# Side-chain swaps in an antibody Fv against TrpR (YerC/YecD)

An arginine on a helix marked the site on the target, the bacterial protein TrpR (YerC/YecD). The starting antibody met it with both a salt bridge and backbone hydrogen bonds.

Target sequence: MELEKQLQSKETRELARAILRLRNEEEALMFFRDLFTLEELADASRRWAVARMLEKKMTFDEIERKTGMSSATIARVNYWIHHGMGGYKLMLKRCS

Starting Fv: VH: EVQLVQSGAEVKKPGASVKVSCKASGYTLTESIIHWVRQAPGQGLEWIGGIIPANGYTKYRQKFQGRVTMTADTSTSTVYMELSSLRSEDTAVYYCARLPLFNGDYYEVDPLDVWGQGTLVTVSS VL: DVQVTQSPSSLSASVGDRVTITCRSSQSLLRGFGKNVLSWYLHKPGKAPQLLIYEASNRASGVPDRFSGSGSGTDFTLTISSLQPEDFATYYCMQAYTSPLTFGQGTKVEIK

Folding the sequences together gives this model.
């Protein structure tokens, strides 16, 4: 579980604390645009959209058509909702 | 050791069906997608389709749609590919291969990292 | 469908030679975080294909460092820096960016 060890690093914790200081959508967009490339941000945004569609019980075929994401990517988001750190479930609940 | 072990060679007549098994060991089958790939004599590798064992979702290459069925039995850690209405051009070695959903460091890794030994299916009239 | 095309289809080489095989995709295979969804496989008659390179440039576990991959977007290269007797085989690139998964036609590397 080397990924979990990365979550304990000073750099990762400092980034998480900075995210907690964002006050609104505009500030989040500014920070994410500076932090990520456009491609990275688009990819993360599509994964979040897939997670929301899975919560709404959309089929994999429907999600593929709407997003252009591969079935492997959709399967990975679905897997991580159930077996990850619980972050998807947490935010799906808060944003519902 | 992660392994995929396939059923033995088959000889079939045109119009028949074949069902090839692929048993996983050394990891949990539902942590993967299983793809099927074949190689006809003198040809390259051709993707047939794939199955997500965790929920049974399947996707097939269009040319096989209607003739192929993939299933998974998680209790025996085995996936199956059944190809019907066999023709001589279906003579090939059929492989199952794993696409892992979780690989520790990166969750967007899409290689076929473990392959079965292959199953020769011969269709002759 | 995304097409991937290999060049050359075959080559003859001697032990110790540097070998270069190219793979060209009909569209970009670049996904987020700079990841190219292209892999390379080695296939010998009577054996299962073996993963060599994933994400265009990462060697799979146990693959010797004489194998290297490079490229991004649409153009990719597999290089064998000093060919060994066990490297005579057919090599395939594969894209998994989108379904259907597609392989190059293969490059057969033969002993001269």
């Amino acid at each position: 579980m080397e990924l979990e060890k990365q979550l304990q690093s000073k750099e990762t914790r400092e980034l998480a604390r900075a995210i907690l200081r964002l006050r609104n959508e505009e500030e989040a967009l500014m920070f994410f645009r500076d932090l990520f490339t456009l491609e990275e941000l688009a990819d993360a945004s599509r994964r979040w959209a897939v997670a929301r569609m899975l919560e709404k019980k959309m089929t994999f075929d429907e999600i593929e058509r709407k997003t252009g994401m591969s079935s492997a990517t959709i399967a990975r988001v679905n897997y991580w909702i159930h077996h990850g750190m619980g972050g998807y479930k947490l935010m799906l609940k808060r944003c519902s | 050791e992660v392994q995929l072990v396939q059923s033995g060679a088959e000889v079939k007549k045109p119009g028949a069906s074949v069902k090839v098994s692929c048993k996983a060991s050394g990891y949990t089958l539902t942590e993967s997608i299983i793809h099927w790939v074949r190689q006809a004599p003198g040809q390259g590798l051709e993707w047939i389709g794939g199955i997500i064992p965790a929920n049974g979702y399947t996707k097939y290459r269009q040319k096989f749609q209607g003739r192929v069925t993939m299933t998974a039995d998680t209790s025996t850690s085995t996936v199956y590919m059944e190809l019907s209405s066999l023709r001589s051009e279906d003579t090939a070695v059929y492989y199952c291969a794993r696409l892992p959903l979780f690989n520790g460091d990166y969750y967007e890794v899409d290689p076929l990292d473990v392959w079965g030994q292959g199953t020769l299916v011969t269709v002759s009239s | 469908d995304v097409q991937v095309t290999q060049s050359p289809s075959s080559l003859s080489a001697s032990v110790g030679d540097r070998v270069t095989i190219t793979c060209r995709s009909s569209q970009s295979l670049l996904r987020g975080f700079g990841k190219n969804v292209l892999s390379w496989y080695l296939h010998k008659p009577g054996k299962a294909p073996q993963l060599l390179i994933y994400e265009a440039s990462n060697r799979a576990s146990g693959v010797p460092d004489r194998f290297s991959g490079s490229g991004s977007g649409t153009d990719f290269t597999l290089t064998i820096s000093s060919l060994q007797p066990e490297d005579f085989a057919t090599y395939y690139c594969m894209q998994a960016y989108t379904s259907p998964l597609t392989f190059g036609q293969g490059t057969k590397v033969e002993i001269k």

All structures and binding outcomes here were computed, not measured. Numbering is sequential along each chain. Binder residues carry HC (heavy chain) or LC (light chain), and unprefixed residues are the target's.

The arginine, Arg76, was held by HC Asp110 and the backbones of HC Pro100 and HC Val109, all in CDR-H3. CDR-H2 covered Phe60, Asp61 and Ser71, while LC Phe33 rested on Glu40. Each variant was built on the running best and compared with it, and only improvements were carried forward.

## 1. HC F102I/D110Q

Variant HC F102I/D110Q, scored against the target, showed a predicted loss in affinity. In CDR-H3, HC Phe102 had lain against Tyr79 and Trp80, and HC Asp110 had paired with Arg76. Removing the ring or the charge could have been responsible, but the variant could not be placed reliably.

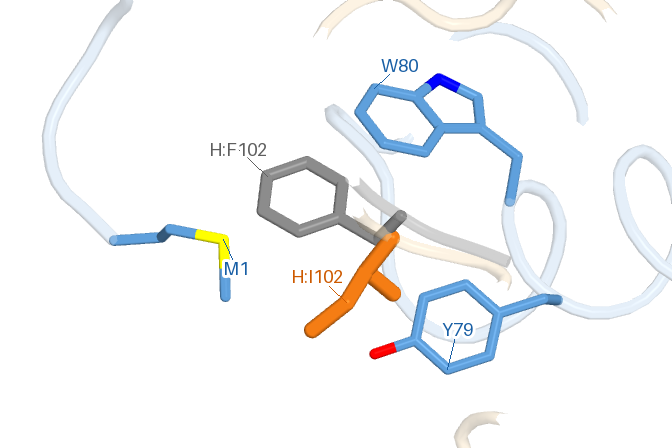
HC F102I near target Tyr79 and Trp80, with the old side chain gray, the new one orange and target residues blue. Throughout, dashed lines are the polar contacts of just the one model drawn; the discussion ignores those that don't recur across predictions.

## 2. HC L99W/LC Y97K

The HC L99W/LC Y97K variant's modelled grip was looser than before. HC Leu99 (CDR-H3) had only grazed Arg76, as LC Tyr97 (CDR-L3) had Ser70. No dependable pose emerged, and such light contacts did not explain the loss.

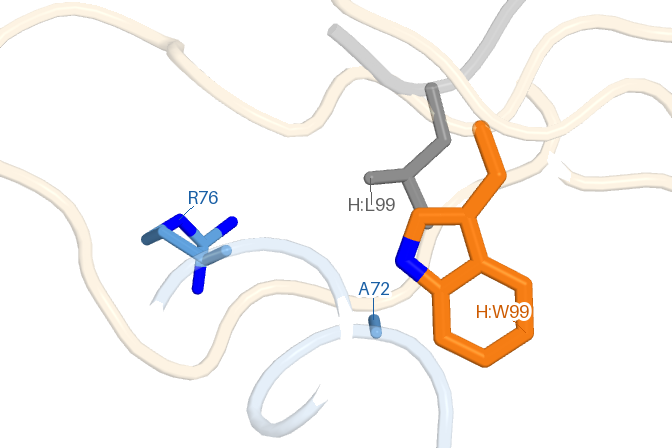
HC L99W with target Ala72 and Arg76.

## 3. HC N55V/LC L30H

HC N55V/LC L30H stabilized the predicted complex and became the running best. In CDR-H2, HC Val55 packed against Phe60, which asparagine had only brushed, plausibly because a nonpolar side chain suits that ring. In CDR-L1, LC His30 came just within reach of Glu39, while LC Phe33 gained a backbone hydrogen bond to Glu39 and contact with Asp43. Either swap could have helped.

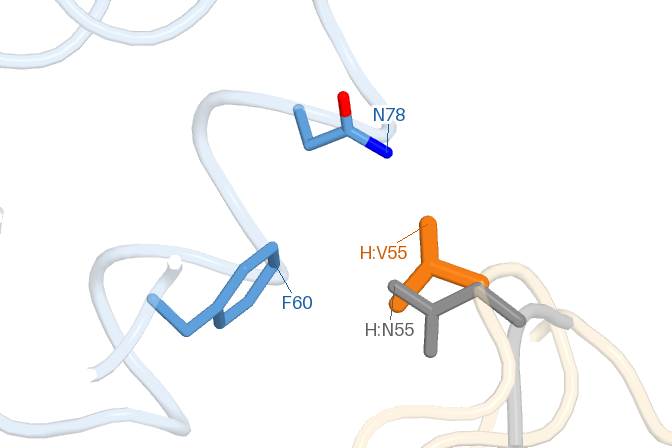
HC N55V with target Phe60 and Asn78.

## 4. HC E31D/LC G32S

Swapping in HC E31D/LC G32S left predicted binding about equally good, so neither was kept. The shorter HC Asp31 (CDR-H1) stayed against Tyr79 but lost glutamate's hydrogen bond to it. LC Ser32 bonded to Asp43, and HC Tyr106 reached Arg76, while LC Phe33 gave up its recent gains. These changes may have cancelled.

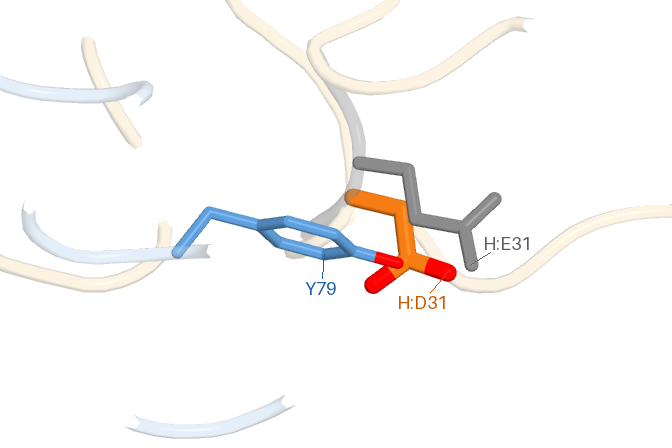
HC E31D beside target Tyr79.

## 5. HC E31K/Y57T

Variant HC E31K/Y57T lost computed affinity. HC Lys31 touched Tyr79 without hydrogen bonding. In CDR-H2, HC Tyr57 had spanned Phe60, Asp61 and Ser71 and hydrogen bonded to Asp61. Threonine retained only Phe60, probably being too short for the rest.

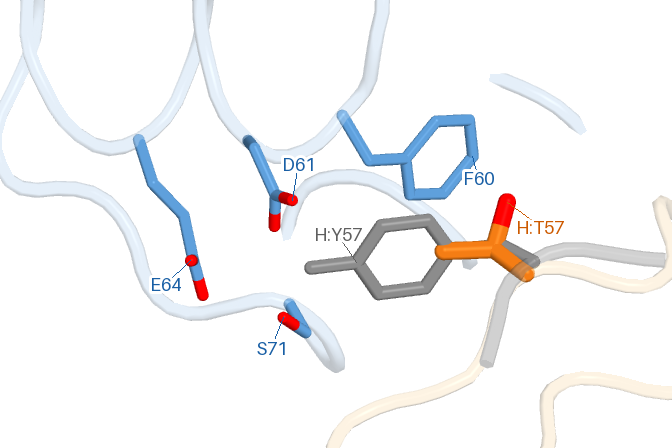
HC Y57T with target Phe60, Asp61, Glu64 and Ser71.

## 6. HC V55N/E108W

The HC V55N/E108W variant was predicted to hold the target more loosely. Restoring HC Asn55 surrendered close packing with Phe60. HC Trp108 (CDR-H3) settled on Thr73, whereas glutamate had skimmed Arg76, and the LC Gly32 backbone bonded to Glu39. The additions apparently did not compensate.

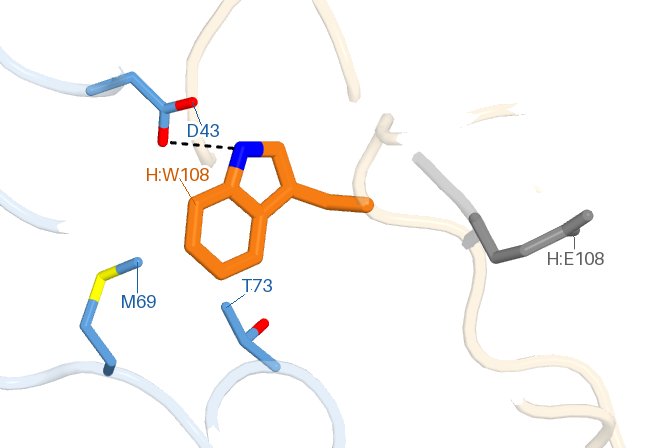
HC E108W with target Asp43, Met69 and Thr73, the old binder laid onto the new pose.

## 7. HC V55N/L101I

HC V55N/L101I destabilized the modelled complex, leaving its arrangement uncertain. HC Leu101 (CDR-H3) had fitted against Ala75 and Arg76, its backbone bonded to the latter. Isoleucine branches closer to the backbone and may have fitted poorly, although losing HC Val55 from Phe60 could also account for the result.

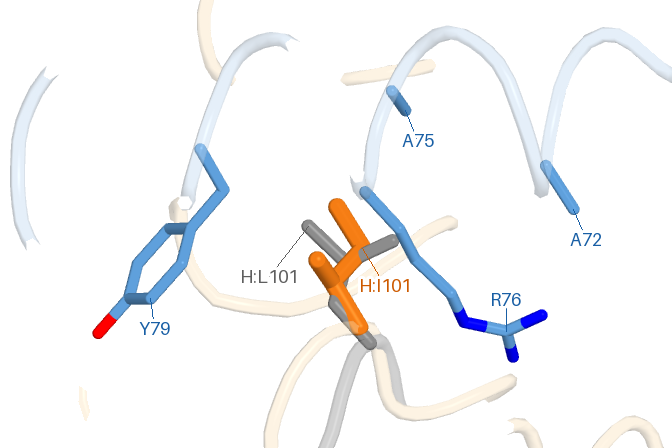
HC L101I with target Ala72, Ala75, Arg76 and Tyr79.

## 8. HC V55Y/D110M

Swapping in HC V55Y/D110M gave a weaker predicted binder. Tyrosine may have been too bulky for valine's place on Phe60, and neutral methionine could not reproduce the salt bridge to Arg76. Without a trustworthy pose, both explanations stayed tentative.

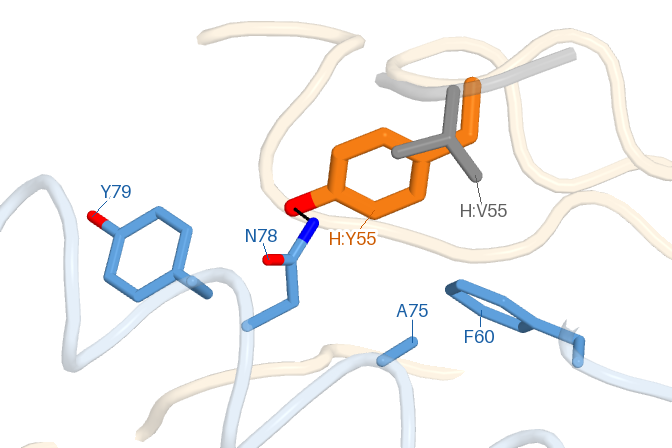
HC V55Y with target Phe60, Ala75, Asn78 and Tyr79.

## 9. HC Y106W/D110F

Variant HC Y106W/D110F showed essentially no change in predicted affinity and was not kept. In CDR-H3, HC Tyr106 had rested on Trp80. Tryptophan also reached Arg47, Arg76 and Val77, with a backbone hydrogen bond to Arg76. HC Phe110 traded the salt bridge for packing against Ala72 and Arg76. Broader aromatic contact may have offset the lost charge pair.

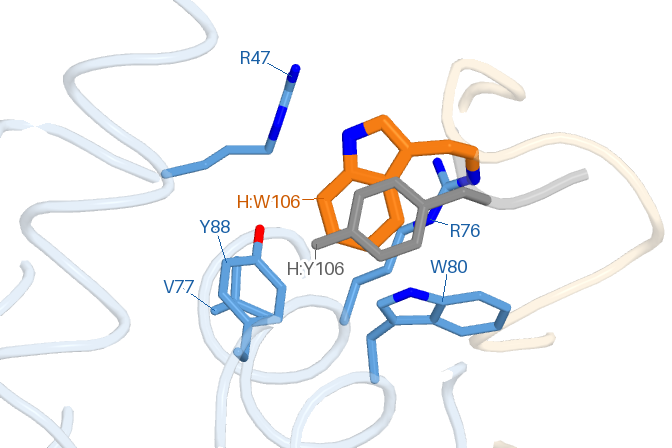
HC Y106W with target Arg47, Arg76, Val77 and Trp80.

## 10. HC L101E/Y106D

The HC L101E/Y106D variant's computed grip was far looser, and no reliable pose was found. Acids replaced the leucine against Ala75 and Arg76 and the tyrosine against Trp80. Despite the nearby arginines, stripping water from carboxylates to fit them there was probably too costly.

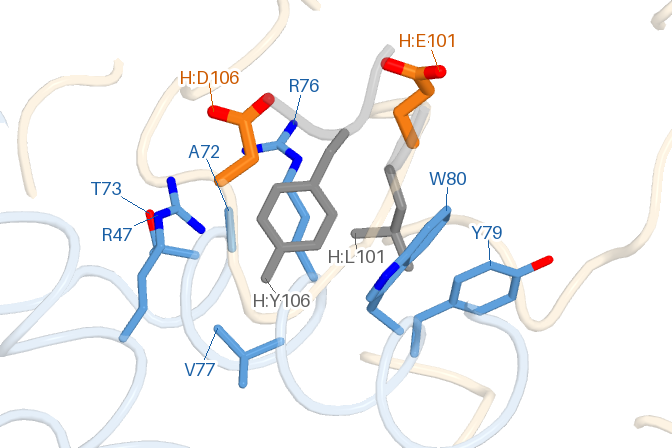
HC L101E/Y106D laid onto the earlier design's pose, with target residues including Arg47, Arg76, Tyr79 and Trp80.

## 11. HC Y107T/LC P100V

HC Y107T/LC P100V stabilized the computed complex and became the running best. Neither new side chain steadily touched the target, though HC Tyr107 (CDR-H3) had grazed Arg47. LC position 100 (CDR-L3) had lacked a steady contact before, too.

Elsewhere, HC Phe102 reached Arg76 and LC His30 hydrogen bonded to Glu39. Against that, HC Leu101 left Ala75, LC Phe33 lost its Glu39 bond, and LC Arg31 approached the like-charged Arg76. The benefit may have come indirectly through loop shape, but the contacts did not settle it.

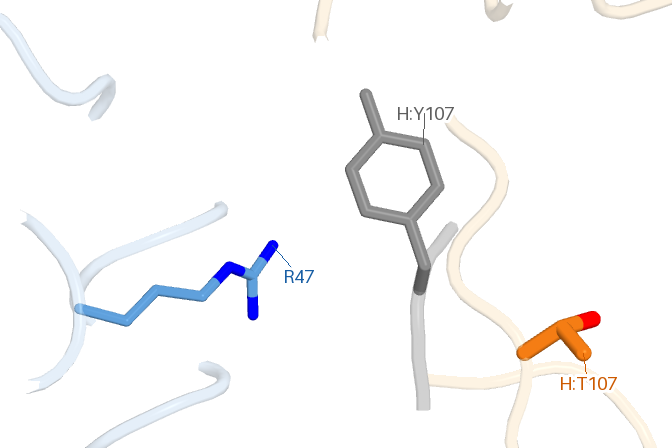
HC Y107T near target Arg47.

## 12. HC I33V/LC R31H

Swapping in HC I33V/LC R31H weakened predicted binding. The smaller HC Val33 (CDR-H1) lost isoleucine's contact with Ala72. LC His31 (CDR-L1) removed the like charge near Arg76 but only skimmed Glu39, Asp43, Arg47 and Thr73. HC Leu101 also left Tyr79, and HC Phe102 left Arg76, so lost packing may have outweighed any electrostatic relief.

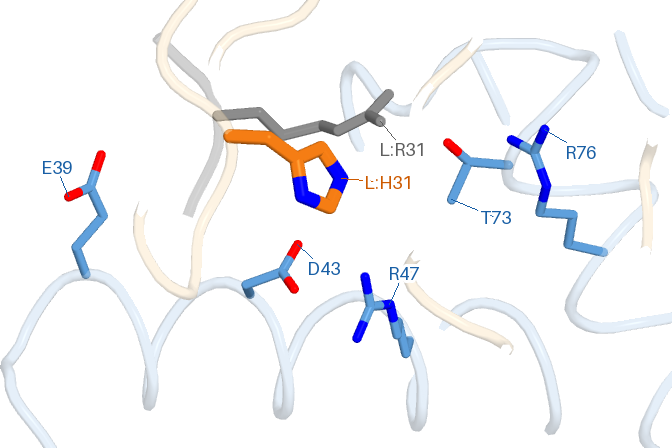
LC R31H with target Glu39, Asp43, Arg47, Thr73 and Arg76.

## 13. HC Y57T/V109E

Variant HC Y57T/V109E showed a large loss in predicted affinity. HC Thr57 again kept Phe60 but missed Asp61 and Ser71, and HC Glu109 lacked valine's backbone hydrogen bond to Arg76. Weakening CDR-H2 and CDR-H3 together may explain the size of the loss, which came despite a new salt bridge between HC Lys59 and Asp61.

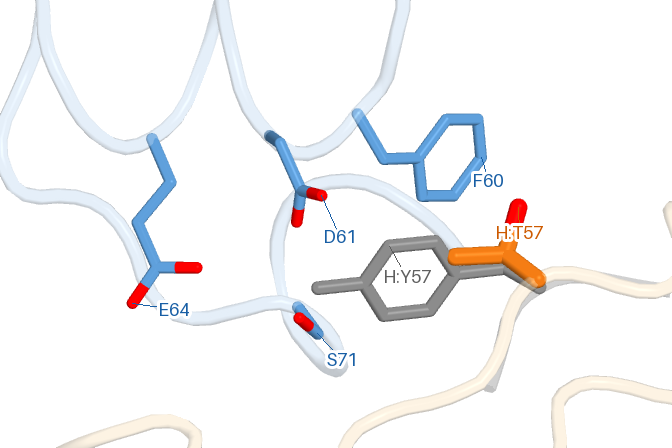
HC Y57T beside target Phe60, Asp61, Glu64 and Ser71.

## 14. HC I52M/L101D

The HC I52M/L101D variant's expected hold was far looser. HC Ile52 (CDR-H2) had nestled among Phe60, Ser71 and Ala75, and HC Leu101 against Arg76 and Tyr79. The new geometry was unresolved. An acid again seemed ill suited to HC position 101, though flexible methionine may have contributed.

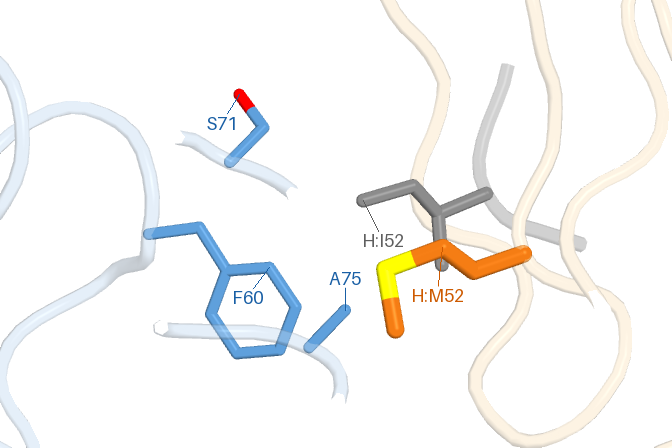
HC I52M with target Phe60, Ser71 and Ala75.

## 15. HC L99E/LC S99L

HC L99E/LC S99L greatly destabilized the predicted complex, leaving no credible pose. LC Ser99 (CDR-L3) had hydrogen bonded to Glu64 and to both the side chain and backbone of Ser71, a role leucine's side chain cannot fill. Putting a charge in place of HC Leu99, which had only brushed Arg76, might also have disturbed CDR-H3.

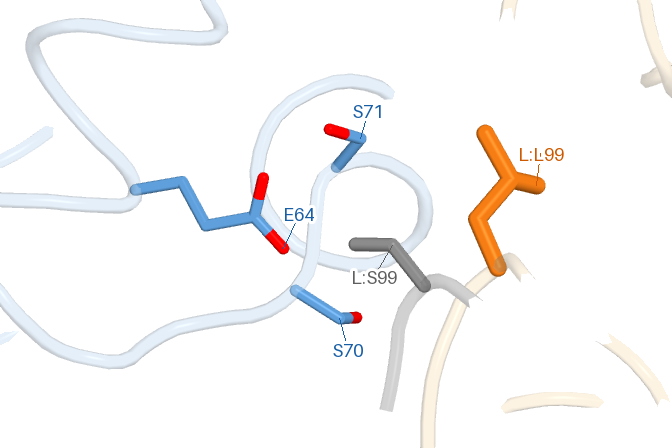
LC S99L with target Glu64, Ser70 and Ser71.

## 16. HC E31D/G104D

Swapping in HC E31D/G104D produced a stronger predicted binder, which became the running best. The contacts did not explain it. HC Asp31 lost the Tyr79 hydrogen bond and most of the packing, HC Asp104 (CDR-H3) made no lasting contact, like glycine before it, and LC Gly32 lost its backbone bond to Glu39. HC E31D had appeared in a neutral pair earlier, which hinted at a role for HC G104D without isolating it.

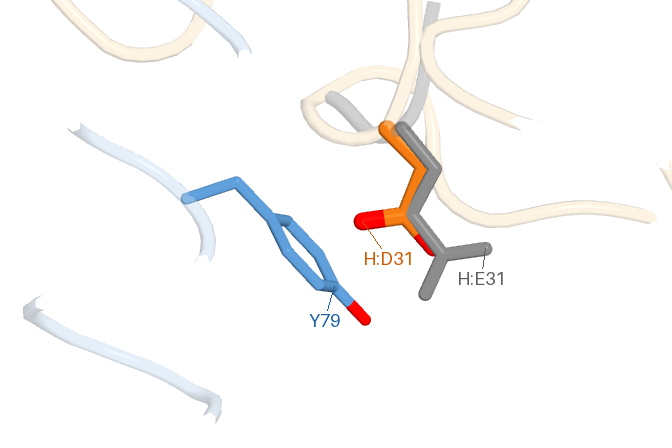
HC E31D with target Tyr79.

## 17. HC D31F/Y106F

Variant HC D31F/Y106F, scored against the target, lost predicted affinity. HC Phe31 sat more fully on Tyr79 than aspartate had, and LC Arg31 bonded to Thr73, but HC Phe106 lost tyrosine's contact with Trp80. That contact, or the charge of HC Asp31, may have been worth more than the additions.

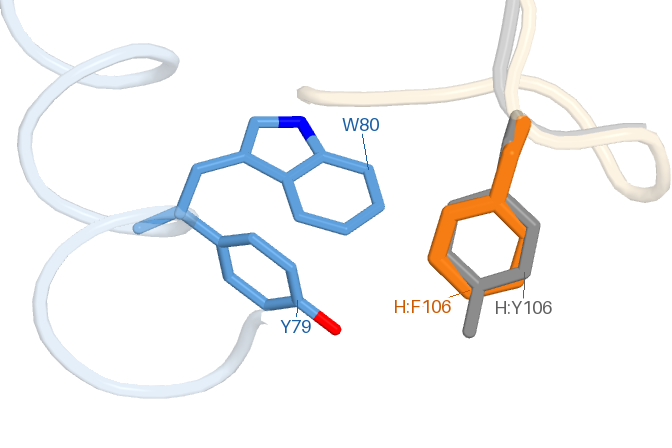
HC Y106F with target Tyr79 and Trp80.

## 18. HC Y57H/E108Q

The HC Y57H/E108Q variant's modelled grip was far looser. HC His57 kept Phe60 and hydrogen bonded to Ser71 but lost Asp61. Neutral HC Gln108 gave up glutamate's salt bridge to Arg47 and scarcely reached Arg76. HC Phe102 also left Arg76 and Trp80, and HC Val109 lost its backbone bond, suggesting a wider disturbance of CDR-H3.

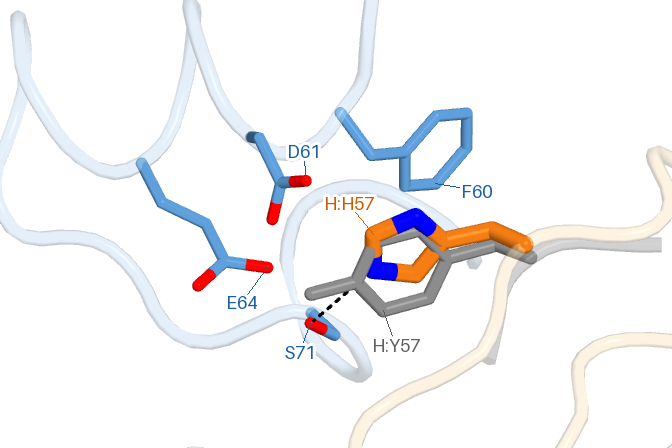
HC Y57H with target Phe60, Asp61, Glu64 and Ser71.

## The final design

Variant 16 was the overall best, carrying HC E31D/N55V/G104D/Y107T and LC L30H/P100V. It was predicted to bind far better than the start, with moderate confidence in the modelled interface.

Final Fv: VH: EVQLVQSGAEVKKPGASVKVSCKASGYTLTDSIIHWVRQAPGQGLEWIGGIIPAVGYTKYRQKFQGRVTMTADTSTSTVYMELSSLRSEDTAVYYCARLPLFNDDYTEVDPLDVWGQGTLVTVSS VL: DVQVTQSPSSLSASVGDRVTITCRSSQSLHRGFGKNVLSWYLHKPGKAPQLLIYEASNRASGVPDRFSGSGSGTDFTLTISSLQPEDFATYYCMQAYTSVLTFGQGTKVEIK

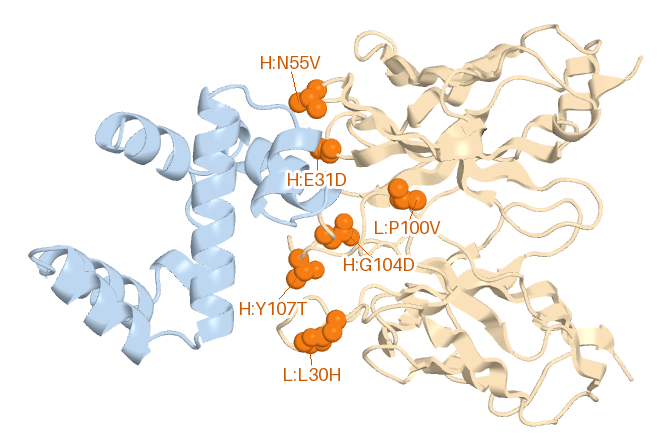
The final complex, target pale blue and binder pale orange, with side chains that differ from the start as orange spheres.

## What this target wants from a binder

Because swaps came in pairs, the preferences of single positions remain inferences. Around Arg76, the predictions favored a CDR-H3 offering backbone hydrogen bonds from HC Pro100, HC Leu101 and HC Val109, with leucine packing against the helix and aromatic HC Phe102 and HC Tyr106 covering the Tyr79 and Trp80 patch. Acids suited HC positions 108 and 110, opposite Arg47 and Arg76, although HC Phe110 was tolerated alongside HC Trp106.

Around Phe60, they favored nonpolar HC Ile52 and HC Val55, plus HC Tyr57, long enough to hydrogen bond to Asp61. They also favored keeping HC Ile33 on Ala72 and the small, polar LC Ser99 by Glu64 and Ser71.

The predictions argued against acids at HC positions 99, 101, 106 and 109, shorter side chains at HC positions 33 and 57, and leucine at LC position 99. Loop positions without steady target contact were still worth varying, since HC Asp104, HC Thr107 and LC Val100 all arrived with predicted gains.